Mutating a nanobody against a BrnT family toxin

The target is a BrnT family toxin from unclassified Deltaproteobacteria.

Target sequence: MVQISKFRWIEFEWDEHNVTELQGHSVEPNEAEACFYNEHAVFRNKKKSGRKYQTYKLVGKTDSGKQLLLIFFVKEKTKARSSLGSVALIRVITGWEV

Starting nanobody, numbered sequentially along the chain: QVQLQESGGGLVQAGGSLRLSCAASGSTSGIDGTGWYRQAPGKQRELLASIDDEGRTNYADSVKDRFTISRDNAKNTVYLQINSLKPEDTAVYYCNSDVPVSEDIYRVYWGQGTQVTVSS

Computed backbone of the complex, before any changes:
């Protein structure tokens, strides 16, 4: 239980690959990020053998009220960016309006 | 359904202190993690502090010497002690909490906010 409730100290990884994937579903990176900061639910997916990262589903709302389903994972660690130590680095894989 | 209510805000002189409370009510299965945030007019909401179900805390660098987060599990309440207040701490303060639905699912709820106004 504890392991999925810790996603407050977060940063997002964006590159052309995942930005293009989301835009193909009419979702912008800032819309996806907003879902993490608004009311939402998080669902842990079953981790398949051989995969490096645990994936999650998030169902949340953008600031404009659009409801999205996002698939994401947390990269293992973040560099020591501040005295906080680790910050979770979120990589959104895909998402769409629901 | 869970509701969070912040309280403890108000008007205070610079250098003063307040203790904010984030109380959970409703269909309470317990609170996992809680974060405290603030938002000043025209600015983005910022995360100030968090506490998890094991009592582990984290703080933003901007406040870690002045703010202390704590929890009382018997009351389903999380506190934010805010000391040595400055006019730039003026904002609406919000909490959010993770409420477990199952081993693999949680929902995040937000409170409605409490105003803190620090006068010089």
């Amino acid at each position: 239980m504890v392991q999925i409730s810790k996603f407050r100290w977060i940063e997002f990884e964006w590159d052309e690959h995942n930005v293009t994937e989301l835009q193909g579903h009419s979702v912008e990176p800032n819309e996806a990020e907003a879902c993490f900061y608004n009311e939402h639910a998080v669902f842990r997916n079953k981790k398949k053998s051989g995969r490096k990262y645990q994936t999650y589903k998030l169902v949340g709302k953008t600031d404009s009220g659009k409801q999205l389903l996002l698939i994401f994972f947390v990269k293992e660690k973040t560099k020591a960016r501040s005295s906080l130590g680790s910050v979770a680095l979120i990589r959104v894989i895909t998402g769409w309006e629901v | 359904q869970v509701q969070l209510q912040e309280s403890g805000g108000g008007l205070v002189q610079a250098g003063g202190s307040l203790r904010l409370s984030c109380a959970a009510s409703g269909s309470t299965s317990g609170i996992d993690g809680t974060g405290w945030y603030r938002q000043a007019p025209g600015k983005q909401r910022e995360l100030l502090a968090s506490i998890d179900d094991e009592g582990r805390t984290n703080y933003a660098d901007s406040v870690k010497d002045r703010f202390t987060i704590s929890r009382d599990n018997a009351k389903n309440t999380v506190y934010l002690q805010i000391n040595s207040l400055k006019p730039e701490d003026t904002a609406v303060y919000y909490c959010n909490s993770d409420v477990p639905v199952s081993e693999d699912i949680y929902r995040v709820y937000w409170g409605q906010g409490t105003q803190v106004t620090v006068s010089s």

All structures and binding outcomes here are computed predictions, not measurements.

Step 1 is P100->D in the binder's CDR3, and predicted binding is greatly reduced. P100 has no steady contact with the target, yet with aspartate there the complex cannot be placed with confidence. No lost contact explains this, though a new charge or a change in loop shape could. The starting design remains the parent sequence.

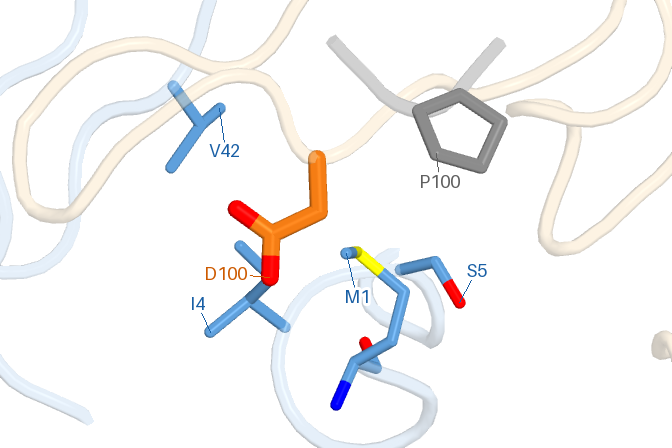
P100->D overlaid on the parent's pose near target M1, I4, S5 and V42, with the old side chain gray, the new one orange and target residues blue. Only one of the repeated predictions is pictured each time, with dashes for its possible hydrogen bonds; only those that persist from model to model count as bonds in the text.

Step 2 pairs S97->G with Y106->H, both in CDR3. Predicted binding falls sharply, and no reliable pose emerges. Binder S97 only grazes target R8, whereas Y106 lies against target I4, S5 and V42 and forms a backbone hydrogen bond with V42. Histidine's smaller, more polar ring may fill that spot poorly, but glycine could also loosen the loop, so neither can be singled out. Both are dropped.

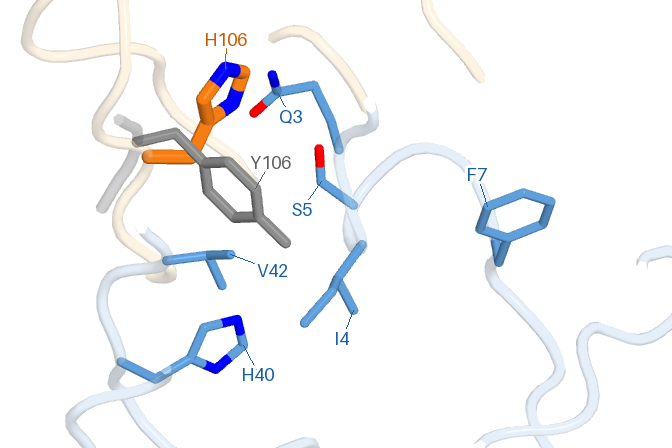
Y106->H beside target I4, S5 and V42.

Step 3, N58->D in CDR2, greatly improves predicted binding. The old asparagine rests on target W9, but the nanobody now shifts and the aspartate sits against target L84. Binder L47, S50 and A60 lose their contacts with W9, and framework residue Q44 picks it up. The binder's Y37 gains a hydrogen bond to the backbone of target S5, and binder R45 settles against the target's own Y37. Aspartate is no natural partner for leucine, so the benefit probably comes from the new seating as a whole. This variant becomes the parent sequence.

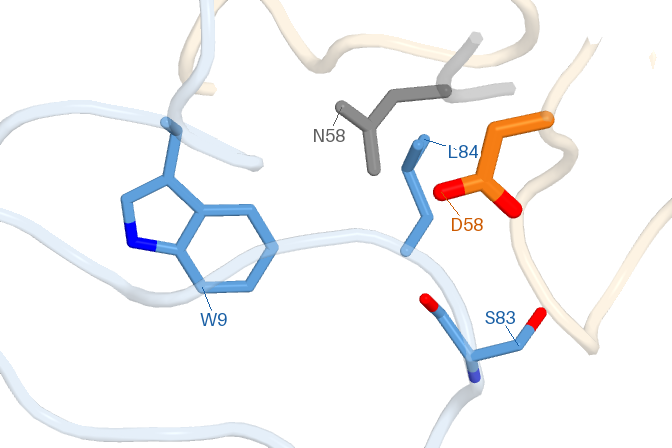
N58->D with target W9, S83 and L84.

Step 4 tries Y109->K in CDR3, and predicted binding drops steeply. The tyrosine lies against target E39, and the lysine forms a salt bridge with it, which looks attractive on paper. But binder R107 loses its own salt bridge to E39, and binder W110 loses its hold on target F36 and Y37. New contacts from binder R45 and D98 evidently do not compensate. The ring may help position its neighbors, and the parent sequence keeps it.

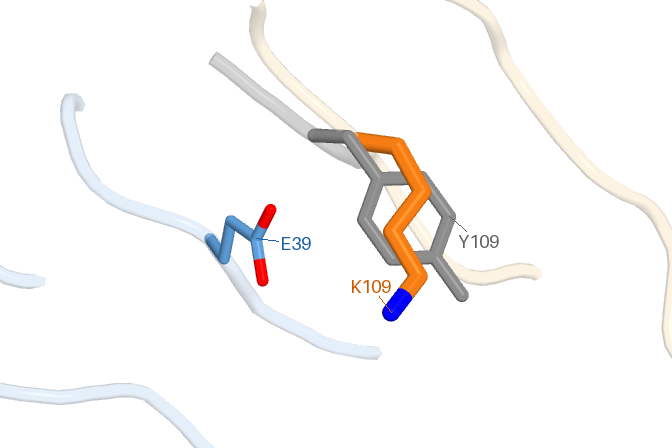
Y109->K next to target E39.

Step 5 combines Y59->I in CDR2 with Y106->G in CDR3. Predicted binding is much reduced, with no trustworthy pose. Binder Y59 hydrogen bonds to target S83 through its backbone, which isoleucine could in principle also do. Y106 now covers target M1, V2, Q3 and V42 and hydrogen bonds to the backbone of V2 and I4. Glycine removes that whole side chain, making it the stronger suspect. Neither mutation is kept.

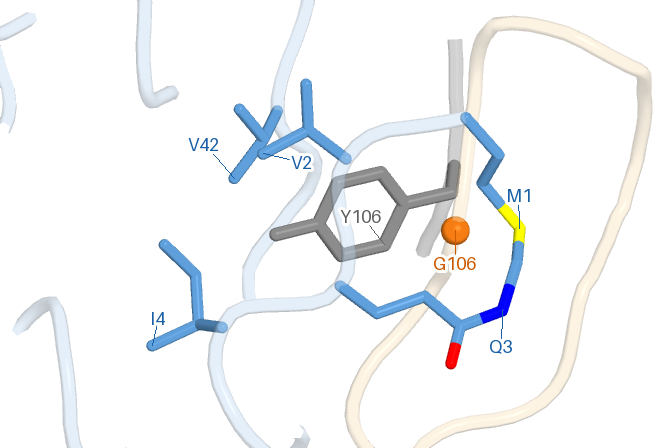
Y106->G among target M1, V2, Q3, I4 and V42.

Step 6 makes D58->N together with N96->Y in CDR3, and predicted binding is reduced. Binder residue 58 goes from resting on target L84 to merely brushing S83 and L84, while the new tyrosine packs against target S5, which N96 hardly reaches. This step cannot separate the two effects, and both mutations are discarded.

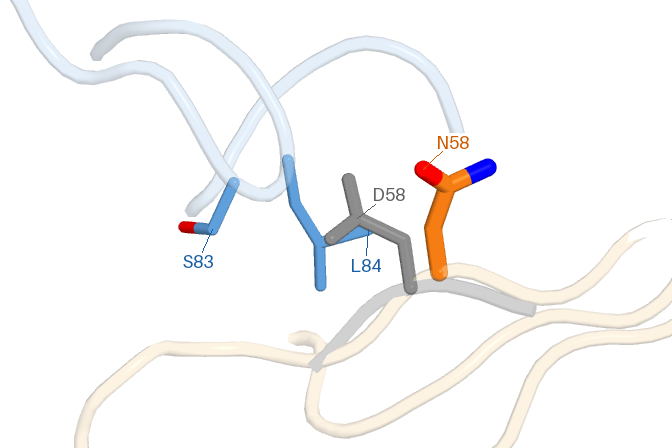
D58->N near target S83 and L84.

Step 7 is Y59->I alone, which leaves predicted binding essentially unchanged. The backbone hydrogen bond to target S83 gives way to a faint touch on S83 and L84, at no apparent cost. Since the parent sequence is the same as in step 5, this points to Y106->G as the cause of that loss. Y59 stays.

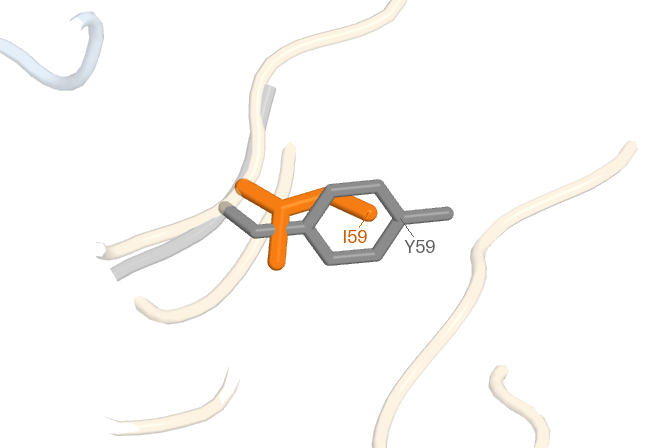
Close-up of Y59->I in the binder.

With D58->L in step 8, predicted binding is far weaker. Leucine might seem the obvious match for target L84, but it makes only slight contact and the pose moves. Binder Y106 loses its hydrogen bond to the backbone of target I4, and binder R107 its salt bridge to target E39. Position 58 seems to influence how the whole nanobody sits, and aspartate is retained.

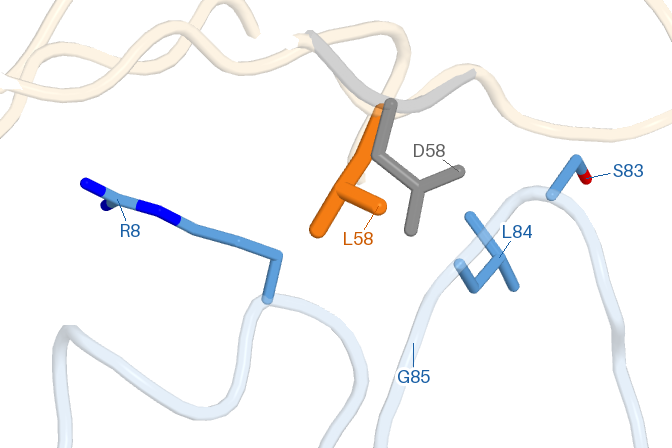
D58->L, with the old binder overlaid on the new pose, near target R8, S83, L84 and G85.

Step 9 tests Y106->E, and predicted binding is severely reduced, leaving no dependable pose. Glutamate puts a charge where the ring meets target M1, V2, Q3 and V42, and lacks its broad packing surface. Taken with the histidine and glycine variants, this suggests the site suits tyrosine's combination of a large ring and a hydroxyl. The mutation is dropped.

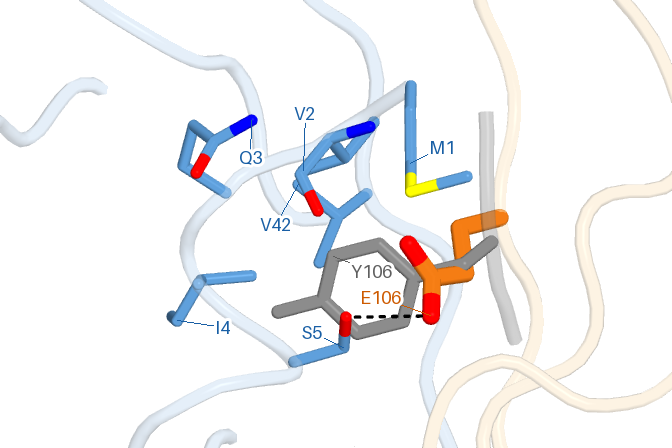
Y106->E surrounded by target M1, V2, Q3, I4, S5 and V42.

Step 10 brings Y59->R and, in CDR3, I105->V, with no real change in predicted binding. Arginine keeps the backbone hydrogen bond to target S83, which needs no particular side chain. Valine, one carbon shorter than isoleucine, still leans on target F43. The parent sequence stays as it is.

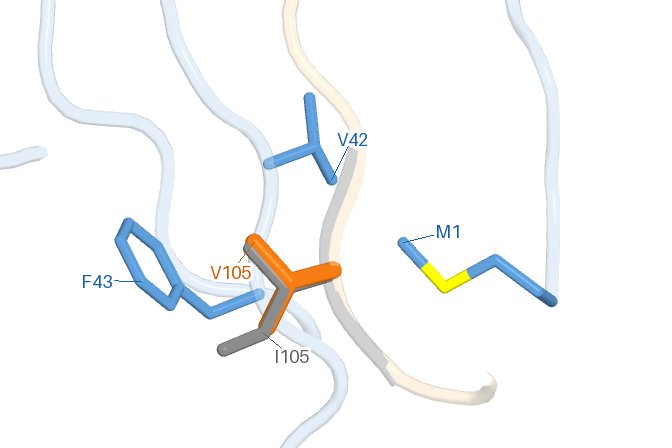
I105->V near target M1, V42 and F43.

Step 11 introduces P100->Y and R107->I, both in CDR3, and predicted binding improves. Unlike the proline, Y100 reaches the target, packing against Q3 and hydrogen bonding to it. Position 107 gives up its salt bridge to target E39 and its packing on A41, and the isoleucine only skims H40 and A41. Binder Y106 also loses contacts with target V2, Q3 and I4. The gain belongs to the pair, since neither mutation is tested alone, and both enter the parent sequence.

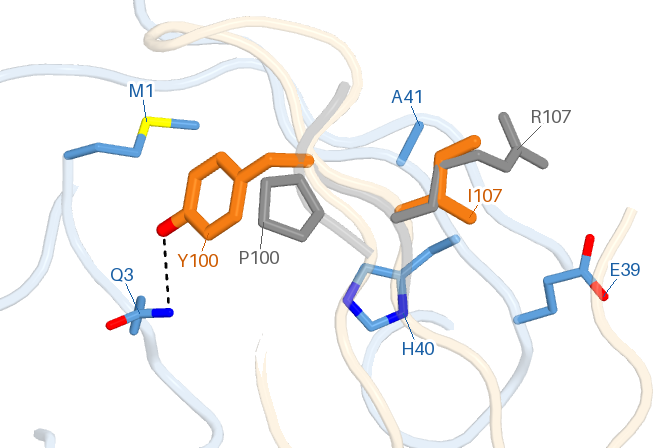
P100->Y and R107->I with target M1, Q3, E39, H40 and A41.

Step 12 applies I105->V by itself, and predicted binding holds level. Either side chain packs against target F43, so a branched hydrophobic residue of either size appears sufficient. Isoleucine is left in place.

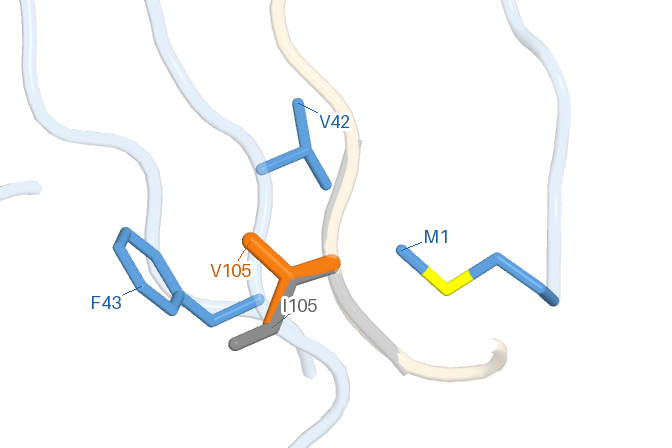
I105->V beside target M1, V42 and F43.

In step 13, D98->G in CDR3 greatly reduces predicted binding. The aspartate hydrogen bonds to target S5, while glycine makes no lasting contact. Binder Y37 also loses its bond to the S5 backbone, and binder Y106 its packing on target V42. D98 probably anchors this region, and glycine's flexibility may add to the damage. It is not carried forward.

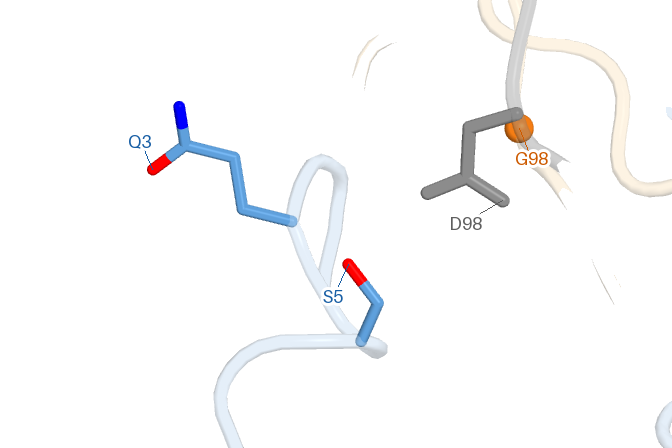
D98->G near target Q3 and S5.

Step 14 is G33->L in CDR1, and predicted binding is improved. The glycine has no steady contact in this parent sequence, whereas leucine lies across target Q3, S5 and K6. Around it, binder N96 gains a hydrogen bond to S5, D98 gains one to Q3, and Y106 packs against Q3 again, although Y100 lets go of it. Leucine plausibly fills a gap, since even polar residues offer carbon atoms to pack against. L33 joins the parent sequence.

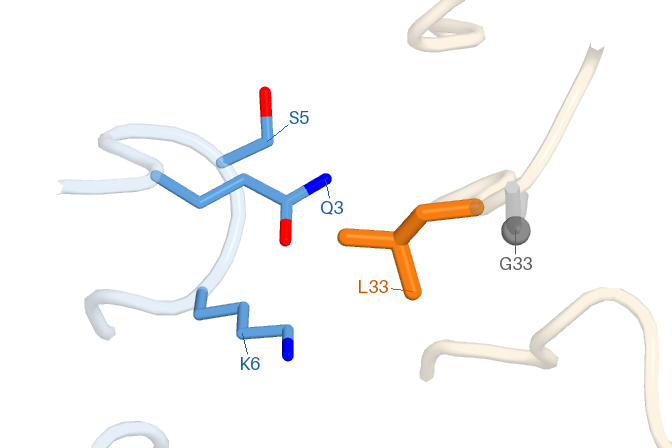
G33->L against target Q3, S5 and K6.

Step 15, Y109->D, cuts predicted binding heavily, and the pose becomes uncertain. The ring that lies on target E39 is replaced by a like charge, which should repel it. But lysine also does badly here, so losing the ring is the explanation that fits both variants. The tyrosine stays.

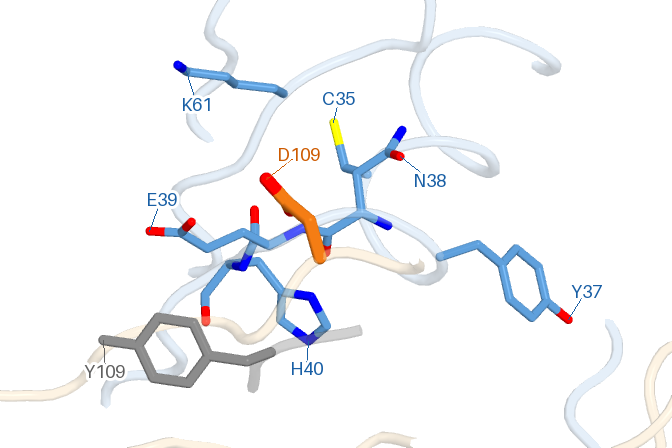
Y109->D overlaid on the parent's pose near target Y37, N38, E39 and H40.

Step 16 makes D104->V in CDR3. Predicted binding is greatly reduced, again without a credible pose. The aspartate forms salt bridges with target R44 and K46 and pairs backbone to backbone with R44. Valine cannot complement those positive charges, which likely unsettles this part of the loop. D104 is kept.

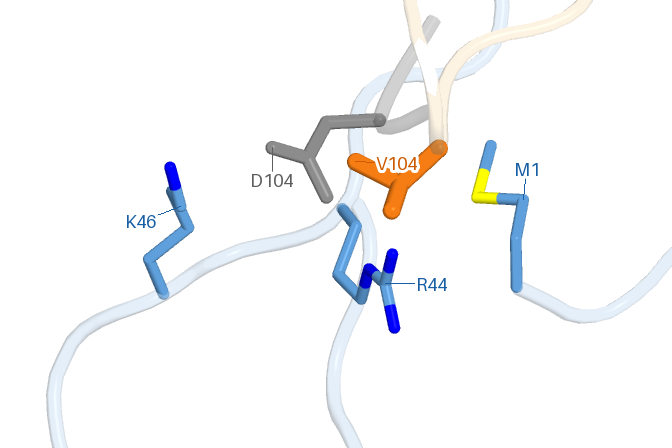
D104->V overlaid on the parent's pose near target M1, R44 and K46.

Step 17 revisits Y59->I in the current parent sequence, and predicted binding is about the same. Both side chains make only glancing contact with target L84, consistent with a position at the rim of the interface. The mutation is not adopted.

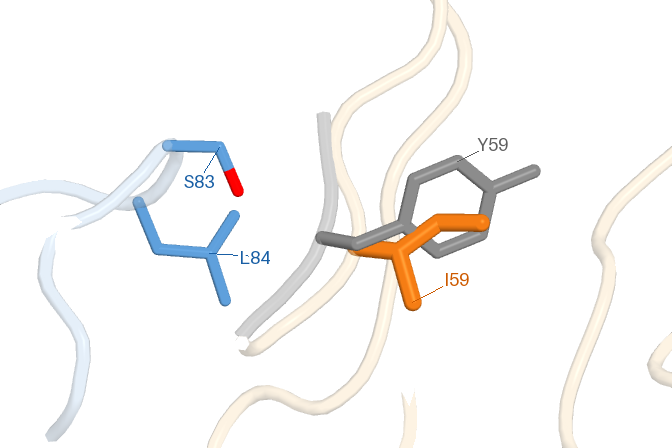
Y59->I near target S83 and L84.

Step 18 is D58->N on its own, and predicted binding is reduced. Asparagine still rests on target L84, so the local contact does not explain it. Elsewhere, binder D104 loses its salt bridge and packing with target K46, while binder Y100 gains contact with target M1 and Q3. The two side chains have nearly the same shape, which suggests the negative charge matters. This reversal could also account for the loss in step 6. D58 remains.

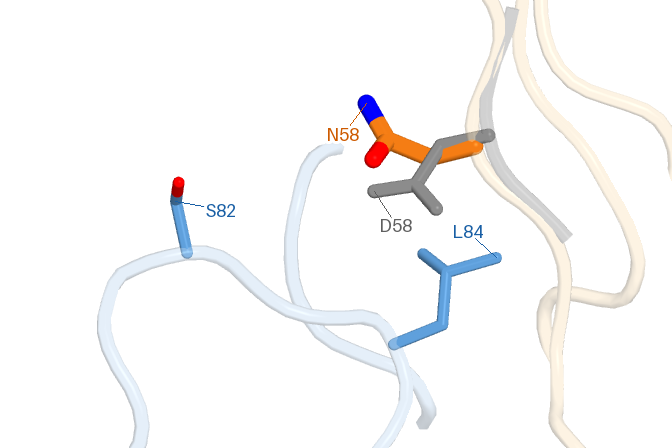
D58->N near target S82 and L84.

Step 19 tries I107->T, and predicted binding declines sharply. Both residues scarcely touch target H40 and A41, so direct contacts offer little explanation. Farther away, binder D32 loses its hydrogen bond to target Q3, and binder D104 its contacts with target K46. The effect may run through the shape of CDR3. Threonine is rejected.

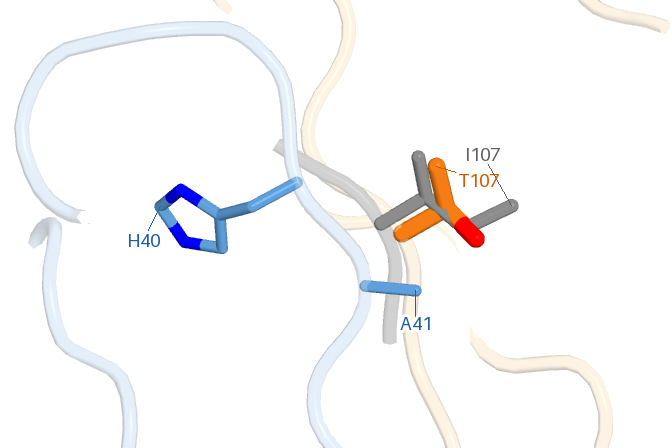
I107->T beside target H40 and A41.

The best design overall is the one from step 14, carrying G33->L, N58->D, P100->Y and R107->I. Its predicted binding is greatly improved over the start, and its interface is modelled with confidence.

Final sequence: QVQLQESGGGLVQAGGSLRLSCAASGSTSGIDLTGWYRQAPGKQRELLASIDDEGRTDYADSVKDRFTISRDNAKNTVYLQINSLKPEDTAVYYCNSDVYVSEDIYIVYWGQGTQVTVSS

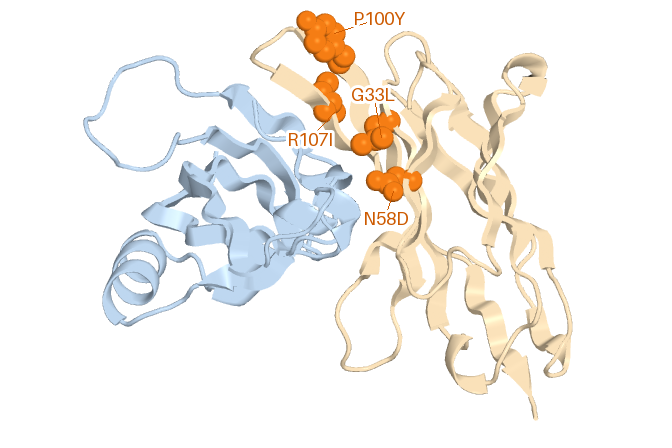
The final complex, with the target pale blue, the binder pale orange and the side chains that differ from the start as orange spheres.

Against this target, the predictions favor a CDR3 that runs along the strand from H40 to R44, with binder D104, Y106 and V108 pairing backbone to backbone with target R44, V42 and H40. On that stretch of the binder they favor aspartate at 104 facing target R44 and K46, isoleucine or valine at 105 against target F43, tyrosine at 106 reaching the target's N-terminus, and tyrosine at 109 over target E39.

At target Q3, S5 and K6, they favor leucine at binder position 33 for packing and aspartate at 98 for hydrogen bonding, alongside binder D32, Y37 and N96. Aspartate at binder position 58, by target L84, is preferred to asparagine or leucine. Binder Y100 and I107 are supported as a pair, while position 59 tolerates tyrosine, isoleucine or arginine. The framework contributes too, with binder Q44 and E46 on target W9, L47 along target K6 to R8, and R45 and W110 on target Y37.

The predictions disfavor replacing the binder's rings at 106 and 109 with charged residues, even when a salt bridge results, and removing its aspartates at 58, 98 or 104. Aspartate at 100 and threonine at 107 also fare badly, so a CDR3 position with little direct contact is not necessarily free to change.